# Fitting a nanobody to a bacterial acyltransferase

Target, a bacterial acyltransferase or one domain of it: MHFKTTNEIIVKRKLGHVGKNVDVRPHVFLSGTKNIFISDNVTIRHECSINAPSGKDTKEGKVYIEDNVLIAQYVIITSNLHQFKNPNIPVSNQSETAKTVRIKKGAWIGARAIILPGVTIGENSIVGAGAVVTKDVPPMAIVGGVPAKLLKYRDSGELE

Starting nanobody (VHH): QVQLQESGGGLVQAGGSLRLSCAASGNTFNILEMGWYRQAPGKERELVAGITMGGLTRYADSVKGRFTISRDNAKNTVYLQMNSLKPEDTAVYYCAVDKLAGESGDEIRDYWGQGTQVTVSS

This is the structural model for those sequences.
Amino acid sequence: MHFKTTNEIIVKRKLGHVGKNVDVRPHVFLSGTKNIFISDNVTIRHECSINAPSGKDTKEGKVYIEDNVLIAQYVIITSNLHQFKNPNIPVSNQSETAKTVRIKKGAWIGARAIILPGVTIGENSIVGAGAVVTKDVPPMAIVGGVPAKLLKYRDSGELE
Amino acid sequence: QVQLQESGGGLVQAGGSLRLSCAASGNTFNILEMGWYRQAPGKERELVAGITMGGLTRYADSVKGRFTISRDNAKNTVYLQMNSLKPEDTAVYYCAVDKLAGESGDEIRDYWGQGTQVTVSS
């Protein structure tokens, strides 16, 4: 329904990369856009916030969103650790605290989830709504809770 | 609590088609994935097809290319289109739902339908 907003965000912001068939819904906030990389067939629903270090190309602190990822509404993704520290801390200390976030292909991030710096969300995994993800999520895992924990593995591997 | 209503089973000749439906009702908030399992007499229940709320599908190898799972965007209903049916597809087919539960979303609950018989004759 809100495909107009997707085009406006892409046109008005310079992402590090944006692939084909990317749908970014209204009221998505992106900071540090040169350090945000979005691949093909990604949907980011309304009111999400994706925060990477701004103003610089840093070796650390990138956000990668791979193919076929769905990010539900009100999700927060941050690679910038100083968002969780006192913002009055000197810049030199803050610049050492960015850690890359990677959301691997086919992952589904549930509504109101929070993905913390340095986390990799594995292929075809599911992050439950409201989860706070502080550690890597294995491929095919379903995680949930605060802090997120492994709840289950999806069954598809047993049938191959 | 989720209630699952299955339909579409029956008797069909080999090579034929059937379409199964499963409608979820009740407390359908936080459904993660819906899908179909089947159990033939004397065999263990096995995954046939699943679809996440995000639209990603998966299939057992034995049904790839013949079965298609899909979802109705307006409802919590999934469909299994079964084409090129074979006698070995004969089984009771169960709809299943995984749902996030618990106060902080820290539990999984599974819900199962009653099953619908699919019989494929030679």

The target site combines a hydrophobic patch around Trp108 and Ile142, loop glycines that leave the backbone accessible, and a charged stretch containing Lys152, Arg154 and Asp155. The binder meets it with all three CDR loops and part of its framework.

Nothing here is measured: every structure and every effect on binding is a model's prediction. Numbering is sequential along each chain and follows no antibody scheme. Each variant is built from and compared with the baseline, the best design so far. Replaced residues always belong to the binder, and the partners they touch belong to the target.

## The charged stretch and the CDR3 edge

Binder Glu33 and Asp98 form salt bridges with target Arg154 and Lys152, respectively, while binder Arg58 lies against the like-charged Arg154. How does E33F/R58N/D98S fare?

Result: The variant ranks far lower, and no reliable pose emerges. Losing both salt bridges probably outweighs any relief of repulsion, though the three effects cannot be separated.

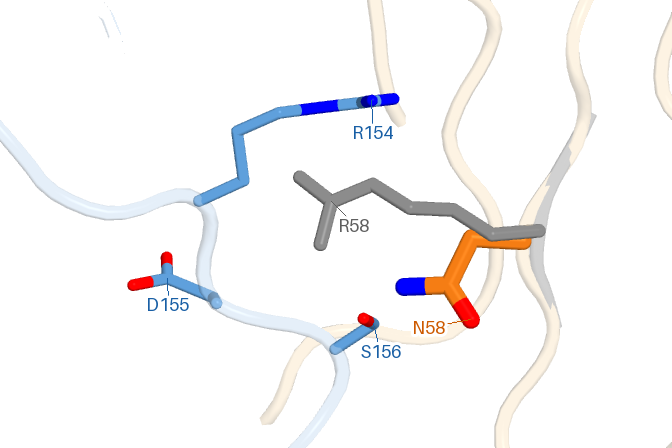
R58N overlaid on the earlier pose, with the old side chain gray, the new one orange, and target Arg154, Asp155 and Ser156 blue. In every panel, a dashed line is a polar contact in that particular model; the description keeps to bonds found in a majority of the models.

What if R58E alone reverses the charge that sits against target Arg154?

Result: The calculation strongly disfavors it and cannot place the binder with confidence. Glutamate might be expected to pair with Arg154, but target Asp155 is also nearby and may repel it.

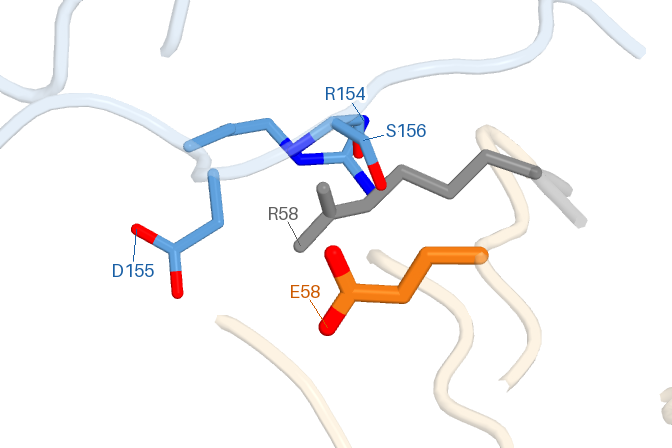
R58E beside target Arg154, Asp155 and Ser156.

In CDR3, Leu100 rests on target Gly128, Asp106 grazes Gly144, Gly145, Lys149 and Leu151, and Glu107 brushes Leu151. What follows from L100V/D106E/E107S?

Result: It scores far below the baseline, with its placement uncertain. The shorter valine may fail to reach Gly128, or the other replacements may reshape the loop.

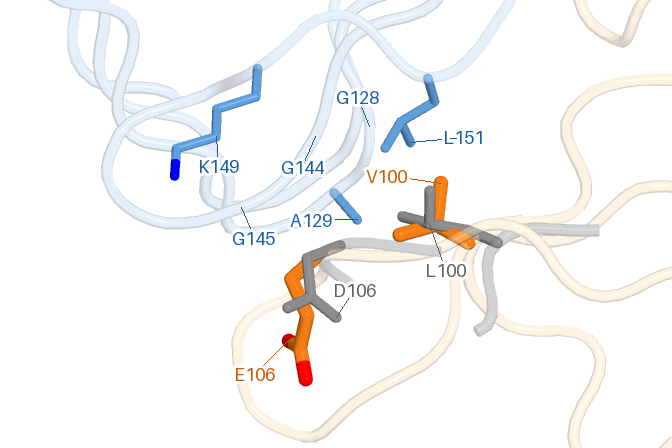
L100V and D106E with target Gly128, Ala129, Gly144, Gly145, Lys149 and Leu151.

R58I puts a branched hydrocarbon in place of the arginine next to target Arg154. Where does it rank?

Result: It ranks higher and becomes the baseline. Ile58 packs against target Met140, while binder Leu47 gains contact with Ser156 and Leu56 with Trp108. Isoleucine likely suits this spot because it removes repulsion and matches the nonpolar methionine, a match glutamate cannot offer.

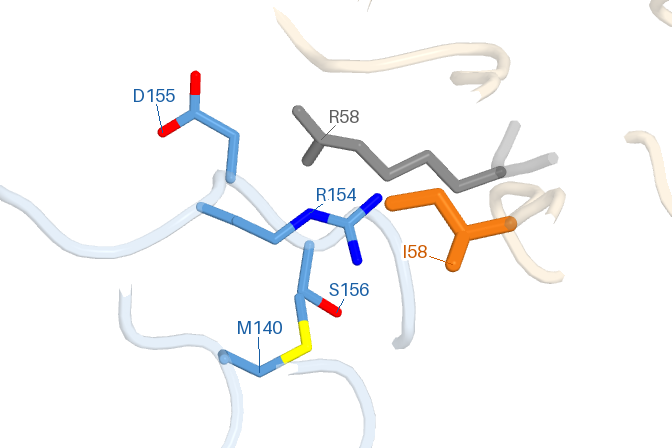
R58I among target Met140, Arg154, Asp155 and Ser156.

Tyr59 has no lasting target contact, whereas Asp98 pairs with Lys152. What does Y59K/D98Y do?

Result: The variant underperforms in silico. Lys59 gains a salt bridge with target Glu160 and a backbone hydrogen bond with Glu158, but Tyr98 merely leans on Lys152. Binder Leu47 and Asp61 also lose contact with Ser156 and Glu158, respectively. The gains apparently do not repay these losses and the missing charge at 98.

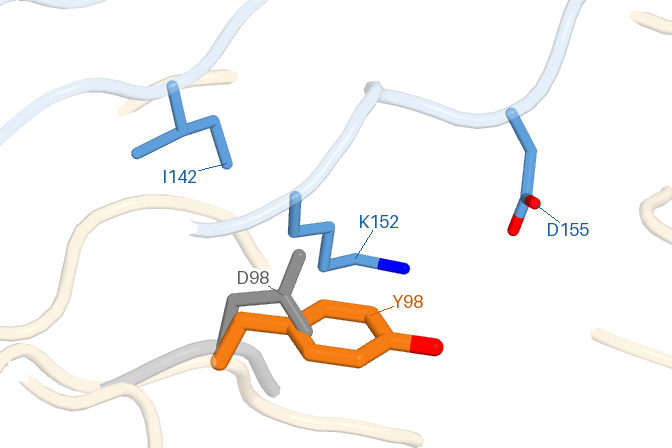
D98Y with target Ile142, Lys152 and Asp155.

## The Trp108 patch and its neighbors

Leu56 contacts target Gly106 and Trp108, Ile58 contacts Met140, and Asp106 skims the region around Gly145. How does L56N/I58R/D106S compare?

Result: It falls far below the baseline and lacks a dependable pose. Restoring arginine beside target Arg154 plausibly contributes, although the other replacements may share responsibility.

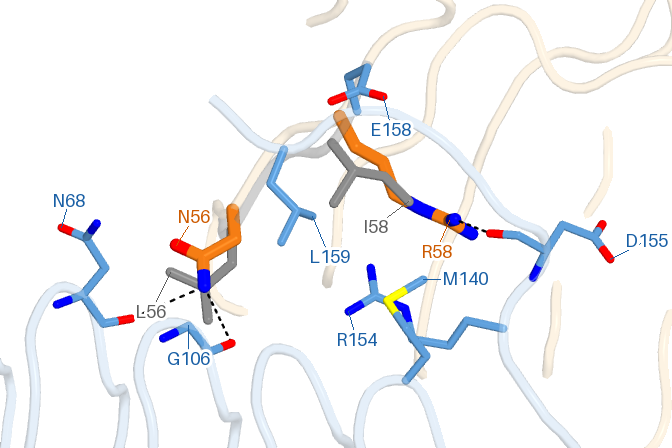
I58R and L56N with target Asn68, Gly106, Met140, Arg154 and Asp155.

Leu32 sits against target Ile142. What happens when L32I substitutes its isomer?

Result: This variant ranks lower. Ile32 touches both Trp108 and Ile142, while binder Asp61 loses its contact with the like-charged target Glu158. These changes do not readily explain the drop.

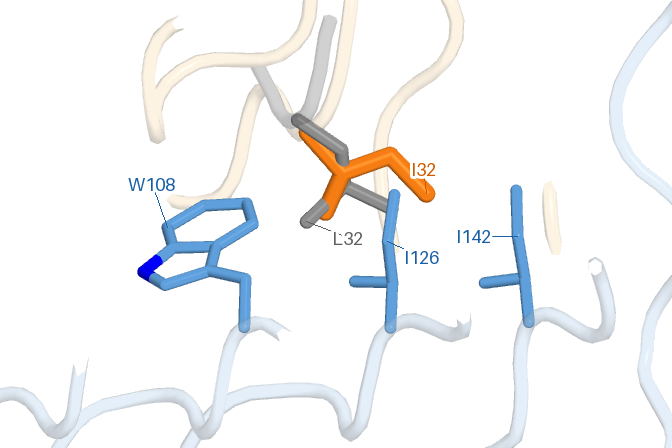
L32I beside target Trp108, Ile126 and Ile142.

Glu33 forms a salt bridge with target Arg154. How does the calculation treat E33M?

Result: The replacement is heavily disfavored, leaving no trustworthy pose. Methionine is similar in length but uncharged, which suggests that the carboxylate is what matters here.

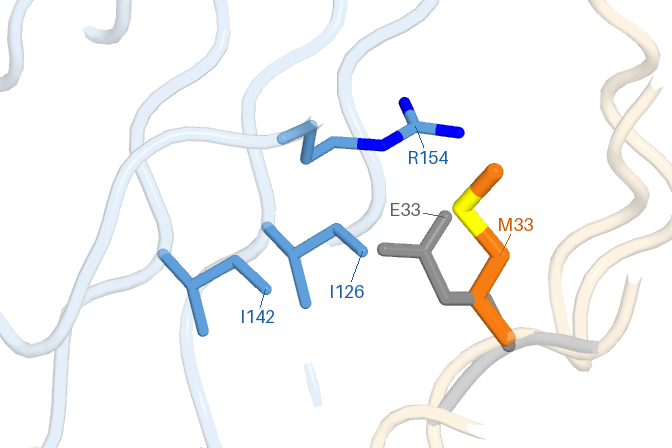
E33M overlaid on the earlier pose, with target Ile126, Ile142 and Arg154.

Leu32 touches target Ile142, Leu56 lies on Gly106 and Trp108, and Ser104 just reaches Gly145. What comes of L32I/L56N/S104G?

Result: It outperforms the baseline in silico by a wide margin, and all three replacements carry forward. In a shifted pose, Asn56 hydrogen-bonds to Asn124, Arg154 and the backbone of Gly106. Ile32 contacts Trp108 and Ile142, and Gly104 grazes Ala129 and Gly145. Binder Tyr37 trades its hydrogen bond with Asp155 for bonds to the Arg154 and Ser156 backbones.

The amide of Asn56 plausibly satisfies polar groups that leucine cannot. Yet L32I ranks lower alone and L56N appears in an earlier disfavored variant, so the gain may depend on the combination, including the flexibility of Gly104.

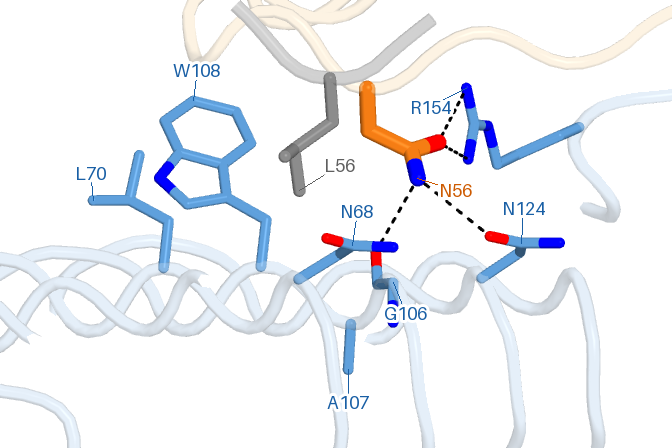
L56N amid target Gly106, Trp108, Asn124 and Arg154.

## Lys152 and the Leu70 rim

Asp98 lies against target Lys152 in a salt bridge, and Asp106 lightly touches Gly144, Gly145, Lys149 and Leu151. What is the effect of D98N/D106S?

Result: The variant scores far below the baseline. Asn98 only brushes Ile142 and Lys152, and Ser106 only brushes Lys149 and Leu151. The missing salt bridge is a likely cause, though D106S is not ruled out.

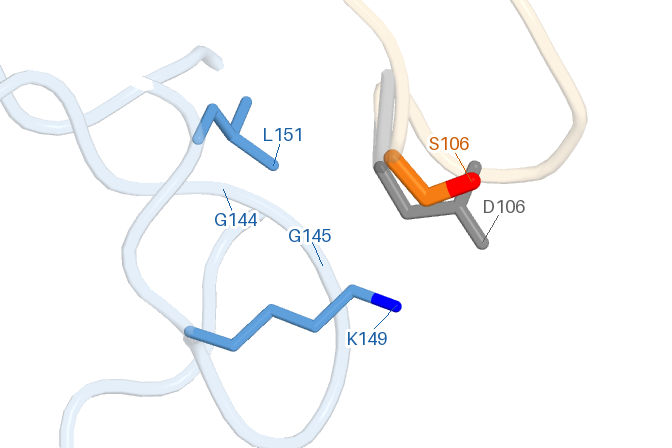
D106S near target Gly144, Gly145, Lys149 and Leu151.

Gly54 scarcely reaches target Leu70, and Asp110 has its own salt bridge with Lys152. Where does G54S/D110R land?

Result: The calculation favors it, making it the new baseline. Ser54 packs against Leu70 and Trp108. Arg110 forms a salt bridge with Asp155 despite lying near the positive Lys152, and binder Tyr37 regains its hydrogen bond to Asp155. With Asp98 still serving Lys152, position 110 may be free to switch partners, but either replacement could account for the gain.

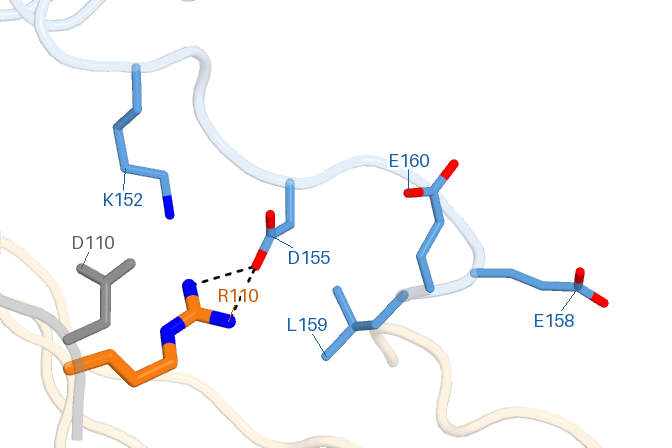
D110R with target Lys152, Asp155, Glu158, Leu159 and Glu160.

Ser54 now rests on target Leu70 and Trp108. How does S54R compare?

Result: The two rank about level, and Ser54 stays. Arg54 keeps both contacts but approaches the target's like-charged Arg45, while binder Tyr37 moves from Asp155 to Gly157. The position seems to have room for a long side chain without rewarding it.

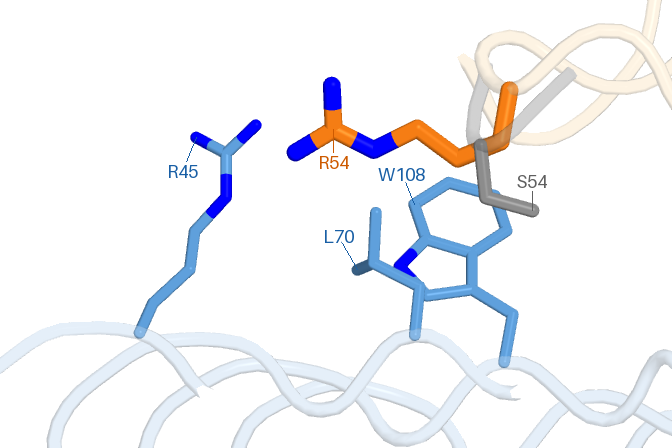
S54R beside target Arg45, Leu70 and Trp108.

Asp98 remains paired with target Lys152. What does the charge reversal D98R bring?

Result: A much lower rank, and no convincing pose. Lys152 would lose its acidic partner and face binder arginines at both 98 and 110, probably too much positive charge in one place.

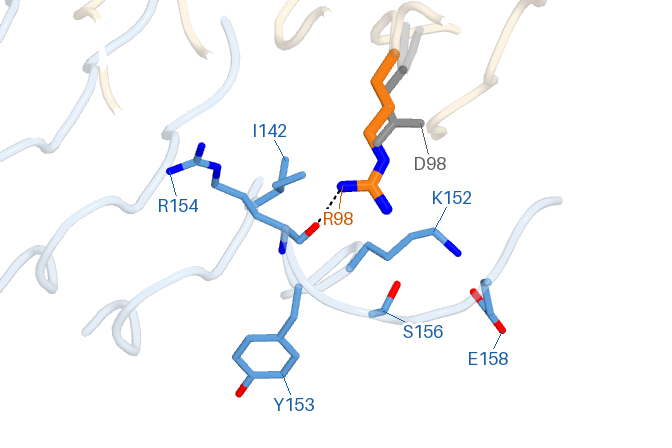
D98R with target Ile142, Lys152, Tyr153 and Arg154.

## The hydrophobic face and its borders

Thr28 makes no consistent target contact, Thr52 touches Trp108, and Ile108 nestles among Ile142, Leu151 and Lys152. How does T28I/T52I/I108L perform?

Result: It underperforms sharply in silico. Ile28 finds no steady partner, Ile52 adds contact with Ile126, and Leu108 keeps the same neighbors. Binder Glu33, Glu44 and Arg45 lose packing against target Arg154, Glu158 and Leu159, respectively, so the altered shapes may disturb the fit elsewhere.

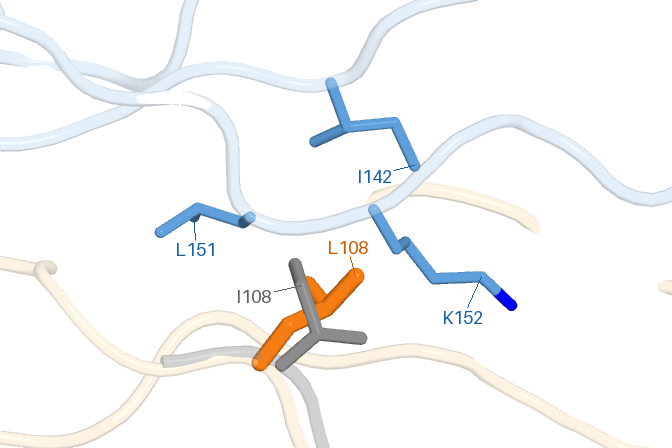
I108L against target Ile142, Leu151 and Lys152.

What about T52I/I108L, which alters the same contacts with Trp108 and the Ile142 patch but retains Thr28?

Result: It scores below the baseline, though less severely. Ile52 stays on Trp108, but Leu108 loses Ile142, binder Ser54 loses Trp108, and Asn56 loses its hydrogen bond to Arg154. Threonine and isoleucine appear to be the better-fitting pair. The comparison also implies an added cost from T28I, which no direct contact explains.

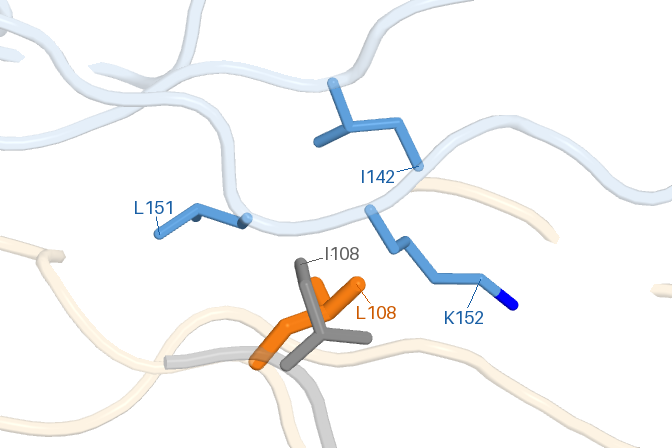
I108L in the double variant, with target Ile142, Leu151 and Lys152.

Thr52 contacts target Trp108, Gly105 skims Gly144, Gly145 and Leu151, and Asp106 skims Lys149 and Leu151. What does T52L/G105S/D106N yield?

Result: The calculation strongly disfavors it and leaves the pose unresolved. Leucine may crowd Trp108, or serine may restrict a turn that needs glycine, but no single cause is isolated.

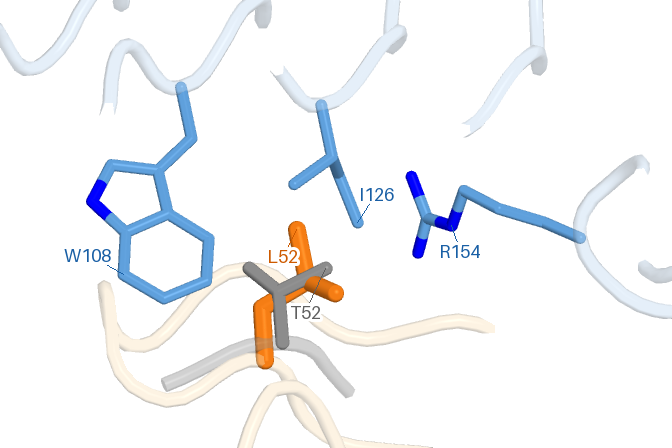
T52L near target Trp108, Ile126 and Arg154.

Ile31 grazes target Trp108, Thr57 grazes Arg154, and Arg110 pairs with Asp155 close to Lys152. How does I31L/T57L/R110P rank?

Result: Far lower. The binder shifts, with Pro110 meeting target His27, Val28 and Phe29 and neither new leucine holding a contact. Target Asp155 loses both its salt bridge and its hydrogen bond from binder Tyr37, which probably costs more than the new packing supplies.

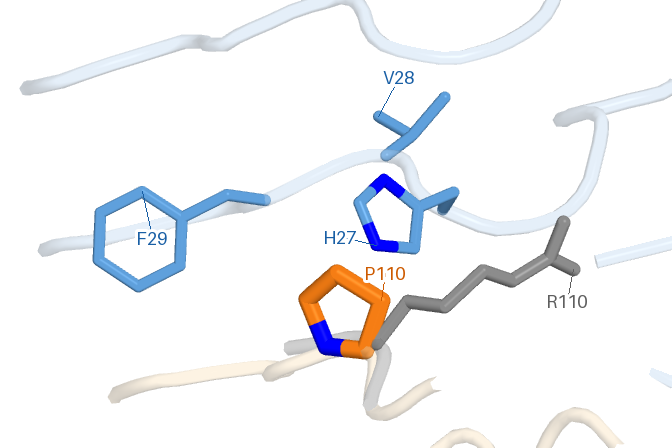
R110P with target His27, Val28 and Phe29, the old binder overlaid on the new pose.

Ile32 touches target Trp108 and Ile142, Ser54 touches Leu70 and Trp108, and Asn56 hydrogen-bonds to Gly106, Asn124 and Arg154. What happens with I32R/S54L/N56Y?

Result: The variant scores far below the baseline and cannot be reliably positioned. A charge in the hydrophobic patch and a bulky ring in place of the amide are both plausible causes.

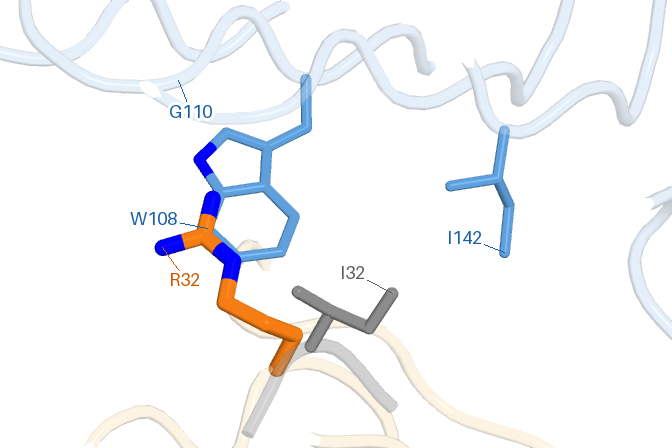
I32R overlaid on the earlier pose, with target Trp108, Gly110 and Ile142.

## The whole interface

The best design carries L32I/G54S/L56N/R58I/S104G/D110R. It ranks far above the starting nanobody, and its interface is predicted with confidence.

Final sequence: QVQLQESGGGLVQAGGSLRLSCAASGNTFNIIEMGWYRQAPGKERELVAGITMSGNTIYADSVKGRFTISRDNAKNTVYLQMNSLKPEDTAVYYCAVDKLAGEGGDEIRRYWGQGTQVTVSS

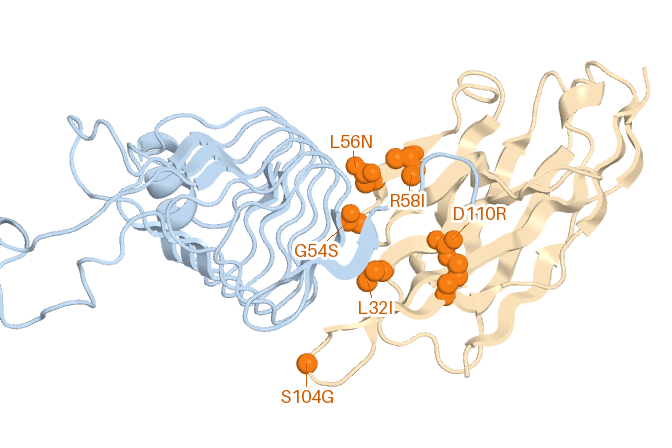
The final complex, with the target pale blue, the binder pale orange, and side chains that differ from the start as orange spheres.

The predictions favor acids at binder positions 33 and 98, facing target Arg154 and Lys152. Every variant that removes either ranks lower, including a single replacement at each. At 58 they favor a nonpolar isoleucine against target Met140 over either arginine or glutamate.

The preferred design covers target Trp108 with Ile32, Thr52, Met53 and Ser54, meets Ile142 with Ile32 and Ile108, and rests Leu100 on Gly128. Asn56 supplies a compact hydrogen-bonding amide and Arg110 a positive partner for Asp155, although both, like Gly104, are supported only in combinations. Binder framework residues, including Tyr37, Arg45 and Leu47, hold the target segment from Asp155 to Leu159.

The calculations argue against positive charge at 98, charge of either sign at 58 and, less directly, bulkier hydrophobic residues at 52 or the loss of Asp106. Extra contacts alone do not ensure a higher rank: the favored variants add them while keeping both Glu33 and Asp98.